The target is the ABC-type transport auxiliary lipoprotein component domain-containing protein from Rhodospirillales.

Target sequence: MSFHGRQVVAIALAAFSLSACKTLSNPSTDHNTVTVERIDPNSKITNARTKRVKVSKISISVPSEGKRLAALGLRRTTYYQGSNLGSHDYRNIYKLGKGLPAVVQNTLEYVFDIDAASENTLDVSLDLTVAGSLQSNWWCKFWDVKVSTTMTMDVSAPGHPAERKVYDAKADDTYCTSLTMFPSGPAVAAQITKSLQLIVEQIIDSRSGASSDKGS

Starting minibinder: MFKIIMKIDDLFYEIYQVFLDLDDEDQATKLQKVYYPIAVEMLTDKDEKKIIKLMKIVKKIVDKSKNKKLDKLYKKLKKEVNKYIKEIKK

Every structure and binding outcome here is a prediction, with no experimental measurement behind it.

The first mutant carries D9V. In the binder's first helix, Asp9 forms salt bridges with the target's Arg76 and Lys141. What follows is an impairment of predicted binding. The mutant cannot be placed reliably on the target, plausibly because valine gives up the negative charge that helps hold this arrangement together. The starting design remains the incumbent, the best so far.

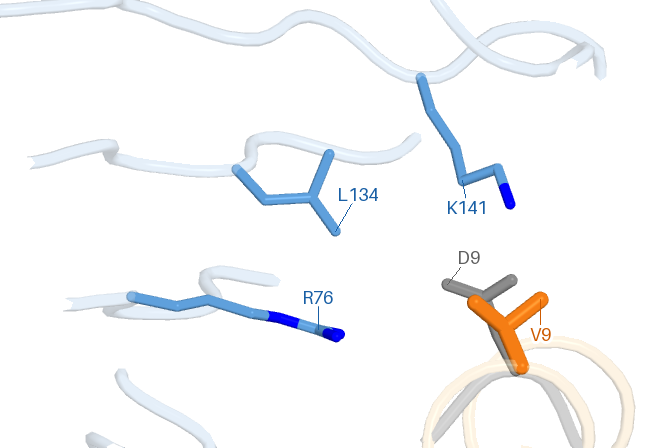
D9V laid onto the earlier pose, with the old side chain in gray, the new one in orange, and target residues Arg76, Leu134 and Lys141 in blue. Only one of the repeated predictions is pictured each time, with dashes for its possible hydrogen bonds; only those that persist from model to model count as bonds in the text.

In the second helix, E25Q replaces a glutamate that pairs with the target's Arg68 and Lys95. Predicted affinity goes down, and the mutation is dropped. Again, no dependable complex emerges. Glutamine is about the size of glutamate but neutral, which suggests that this basic patch needs the charge itself.

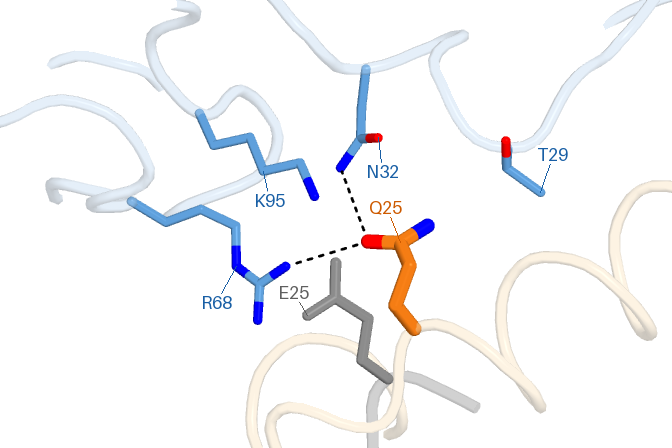
E25Q with target residues Thr29, Asn32, Arg68 and Lys95.

Next come I5L and Y13M, both in the first helix. Ile5 has no lasting contact with the target, while Tyr13 lies against the target's Arg76, Tyr90 and Met181 and hydrogen-bonds to the Met181 backbone. As a result of the pair, modelled affinity is gained, and both enter the incumbent. Leu5 stays out of contact. Met13 loses the hydrogen bond but keeps those neighbors and adds the target's Ile93 and Phe182. Binder residues Lys3 and Thr44 also reach target residues Leu85 and Lys22, respectively. Flexible methionine may fit this largely hydrophobic patch better than a rigid ring, though its effect is not separated from that of I5L.

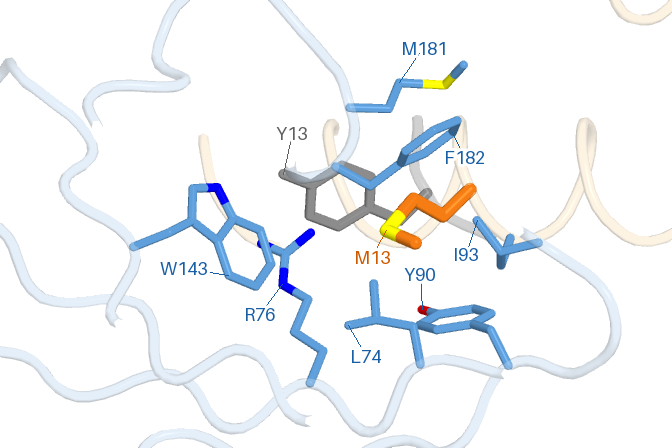
Y13M among target residues including Arg76, Tyr90, Ile93, Met181 and Phe182.

M13Q, D23H and L43R then change that same methionine, a loop aspartate without a steady partner, and a second-helix leucine that grazes the target's Leu18 and Leu179. This binder is expected to bind less avidly than the incumbent and is set aside. Gln13 hydrogen-bonds to the target's Arg76, Tyr90 and Met181 backbone but loses Ile93. His23 finds no partner, and Arg43 rests on the target's Leu179. The new hydrogen bonds may not repay the cost of burying a polar amide, although either accompanying mutation could also be responsible.

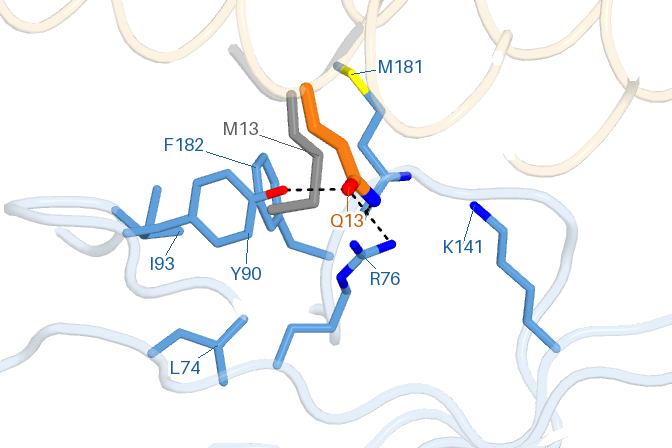
M13Q with target residues including Arg76, Tyr90, Ile93 and Met181.

Q17W replaces a first-helix glutamine that leans on the target's Arg91 and hydrogen-bonds to its backbone. The mutant is predicted to bind far less avidly than the incumbent. Its placement is too uncertain to read contacts from, but a bulky indole probably cannot reproduce the slender amide's fit against the backbone. Gln17 stays.

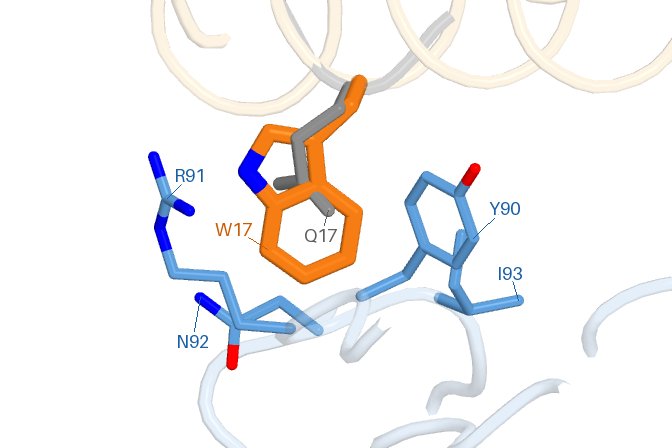
Q17W laid onto the earlier pose, beside target residues Tyr90, Arg91, Asn92 and Ile93.

V40D puts an acid in the second helix, where valine touches the target's Lys22 and Leu179. The computed outcome is a gain in binding, and Asp40 joins the incumbent. The aspartate retains only the Leu179 contact, and the contacts recently gained by the binder's Lys3 and Thr44 disappear. Longer-range attraction to the target's Lys22 is conceivable, but the contacts do not explain the gain.

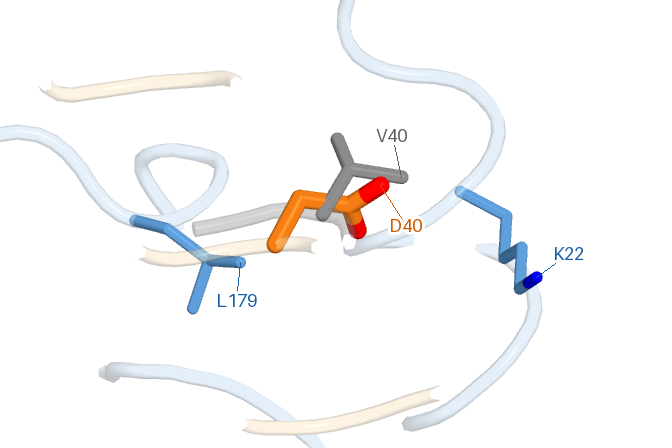
V40D with target residues Lys22 and Leu179.

The binder is next changed by L20I and Q32L. Leu20, in the first helix, contacts the target's Arg68 and Ile93, while Gln32, in the second, contacts its His31, Met181 and Phe182. Predicted binding is severely impaired, and neither mutation is kept. Ile20 trades the target's Ile93 for Asn92, and Leu32 holds on to Phe182 alone. The binder's Tyr35 also loses its hydrogen bond to the target's Lys141. Altered branching at one position, a missing amide at the other, or both may unsettle the surrounding fit.

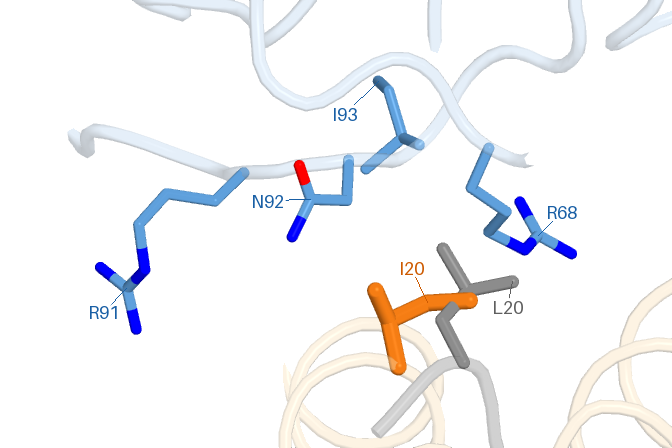
L20I with target residues Arg68, Arg91, Asn92 and Ile93.

L11V, I15M and A39L arrive together. Leu11 and Ile15 of the first helix have no regular target partners, and Ala39 of the second sits against the target's Leu179. Predicted affinity goes down, so the incumbent stands. Despite its size, Leu39 only brushes Leu179, while Val11 and Met15 remain off the interface. Leucine may fit poorly here, or the other mutations may disturb the binder's own packing.

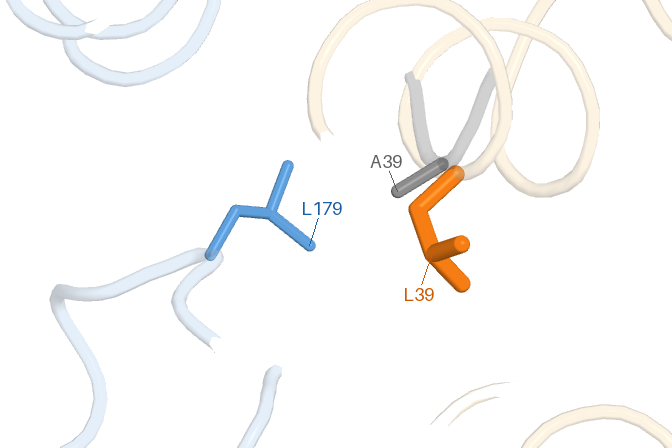
A39L beside the target's Leu179, with the old binder laid onto the new pose.

Q27S shortens a second-helix residue that makes no sustained contact with the target. Modelled affinity is lost as a result, and Gln27 is retained. Serine makes no contact either, although the binder's Phe12 slips off the target's Met181. Serine favors helices less than glutamine does, so the effect may be indirect.

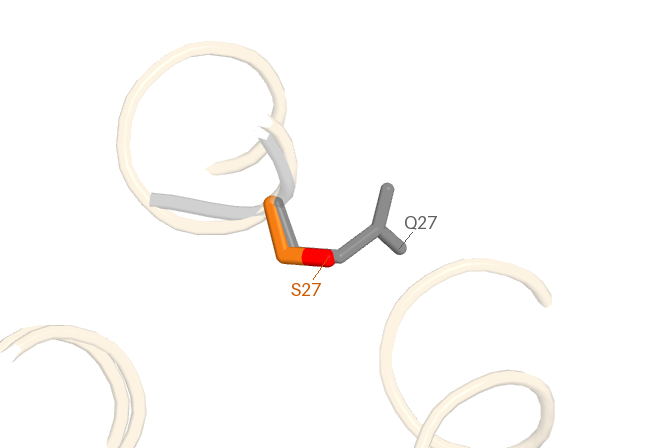
Q27S with the old binder laid onto the new pose and no target residue near enough to draw.

T29L alters another second-helix residue without a steady partner. The mutant is expected to bind about as avidly as the incumbent, which keeps its place. Leu29 just grazes the target's Asn32. Among other changes, the binder's Tyr16 gains a hydrogen bond to the target's Asn92 and loses its packing against Ile93. Such trades may roughly cancel.

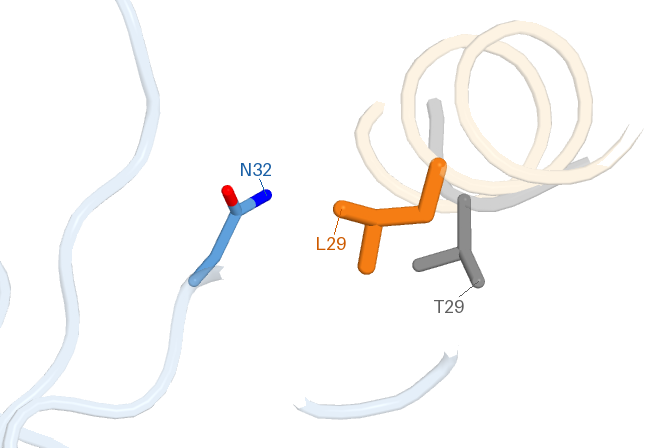
T29L beside the target's Asn32.

The next mutant combines T29L with K33D, a helical turn away. Neither Thr29 nor Lys33 consistently touches the target. The prediction is less avid binding than the incumbent's, and the pair is discarded. The binder shifts, with Leu29 skimming the target's Asn32 and Ile93 and Asp33 making no stable contact. Since T29L alone is neutral, the charge reversal is the likely cause in this setting, though no direct contact shows why.

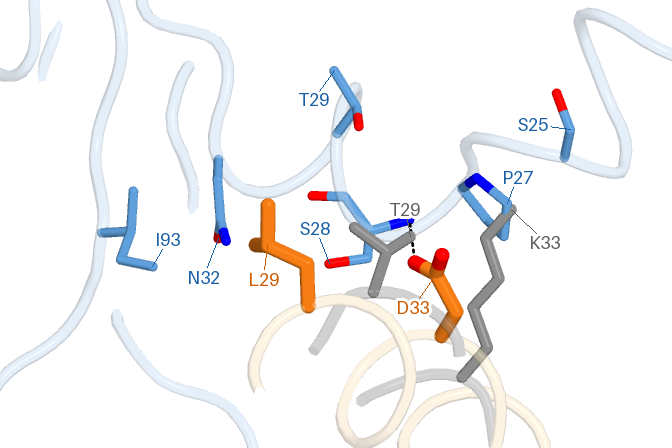
T29L and K33D with target residues Ser25, Pro27, Ser28, Thr29, Asn32 and Ile93.

D9V, T29L and K33R are now tried together. Asp9 still pairs with the target's Arg76 and Lys141, while the binder's Thr29 and Lys33 lack regular partners. The outcome is a gain in predicted binding, and all three are carried forward. The binder settles into a shifted position, with Val9 against the target's Lys141, Leu179 and Met181, and Leu29 against its Ile93. Arg33 has no steady contact. The binder's Asp10 now forms a salt bridge to the target's Lys141, and its Met13 reaches the target's Trp143.

D9V alone hurts the starting design, so context matters. Perhaps the shift gives valine a hydrophobic home while Asp10 takes over the charge pairing. No single mutation can be given the credit.

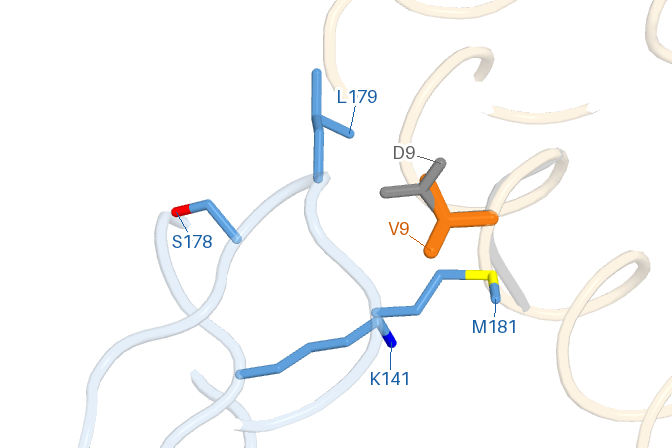
D9V with target residues Lys141, Ser178, Leu179 and Met181, the old binder laid onto the new pose.

Y35G removes a second-helix side chain that lies against the target's Leu179 and Met181 and hydrogen-bonds to the Leu179 backbone. A large impairment of computed binding follows, and Tyr35 stays. No convincing bound arrangement is found. Glycine probably costs packing, the hydrogen bond and some helix stability all at once.

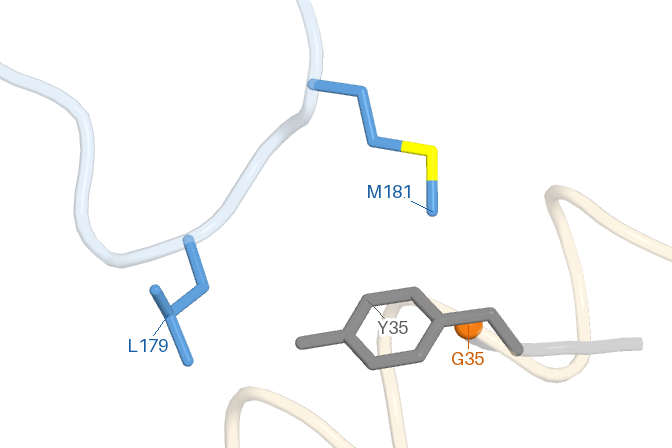
Y35G with target residues Leu179 and Met181.

E25R, Y36S and A39L all fall in the second helix. Glu25 pairs with the target's Arg68 and Lys95 and touches Ile93. Tyr36 nestles among the target's Leu24, Ser25, His31 and Thr180, hydrogen-bonding to the Thr180 backbone, and Ala39 scarcely reaches Leu24. Predicted affinity drops sharply, leaving the incumbent unchanged. The mutant has no trustworthy placement. Arginine facing a basic patch and the loss of a well-packed ring are both plausible causes, but the mutations cannot be disentangled.

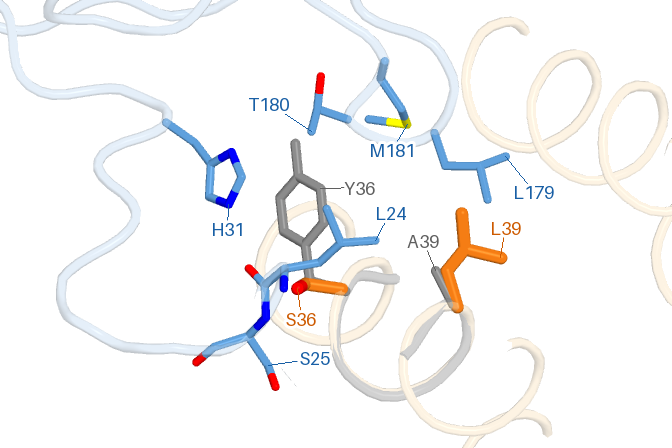
Y36S and A39L laid onto the earlier pose, with target residues including Leu24, Ser25, His31 and Thr180.

Y35M puts methionine in place of the tyrosine that contacts the target's Leu179 and Met181. Much modelled affinity is lost, and the mutation is rejected. Met35 touches only Met181, and the backbone hydrogen bond is gone. The binder also shifts, separating its Val9 and Asp10 from the target's Lys141 and its Met13 from Trp143. Together with Y35G, this suggests that hydrophobicity alone is not enough and that the position needs tyrosine's ring, its hydroxyl or both.

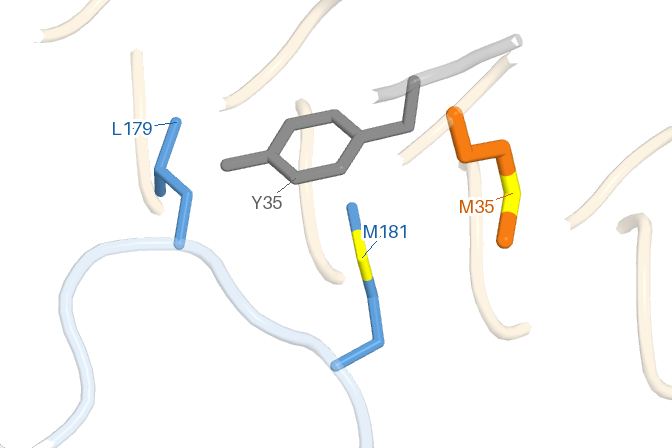
Y35M with target residues Leu179 and Met181.

The best design overall carries I5L, D9V, Y13M, T29L, K33R and V40D. Its interface is confidently modelled, and it is predicted to bind far better than the start.

Final sequence: MFKILMKIVDLFMEIYQVFLDLDDEDQALKLQRVYYPIADEMLTDKDEKKIIKLMKIVKKIVDKSKNKKLDKLYKKLKKEVNKYIKEIKK

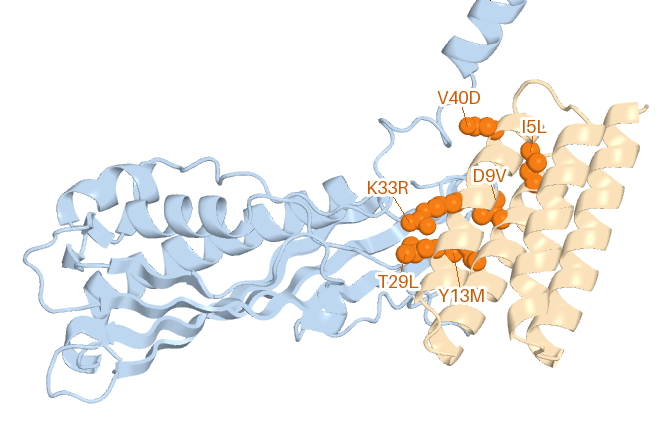
The final complex, with the target in pale blue, the binder in pale orange and side chains that differ from the start as orange spheres.

For this target, the predictions favor two helices presenting a hydrophobic center edged with acids. In the center, they favor flexible, nonpolar Met13 against the target's Tyr90, Trp143, Met181 and Phe182, with the binder's Tyr16, Leu20 and Leu29 covering the target's Ile93. They also favor side chains that both pack and hydrogen-bond. The binder's Gln17, Tyr35 and Tyr36 reach the target backbone at Arg91, Leu179 and Thr180, respectively, and its Gln32 bonds to the target's Asn32 and Asn92. Of these, Gln17 and Tyr35 have the support of single mutations.

Around the edge, the binder's Glu25 meets the target's Arg68 and Lys95, while its Asp10 meets Lys141, its Asp21 meets Arg91, and its Glu41 and Asp45 meet Lys22. Aspartate is preferred to valine at binder position 40, where it ends up hydrogen-bonded to the target's Ser25 and Leu24 backbone.

The predictions disfavor neutralizing Glu25, putting tryptophan at position 17, or trading Tyr35 for glycine or methionine. Even off the interface, they disfavor Ser27 and, alongside Leu29, Asp33. Valine at position 9 is favored only in combination, in a design where the neighboring Asp10 supplies the salt bridge to the target's Lys141.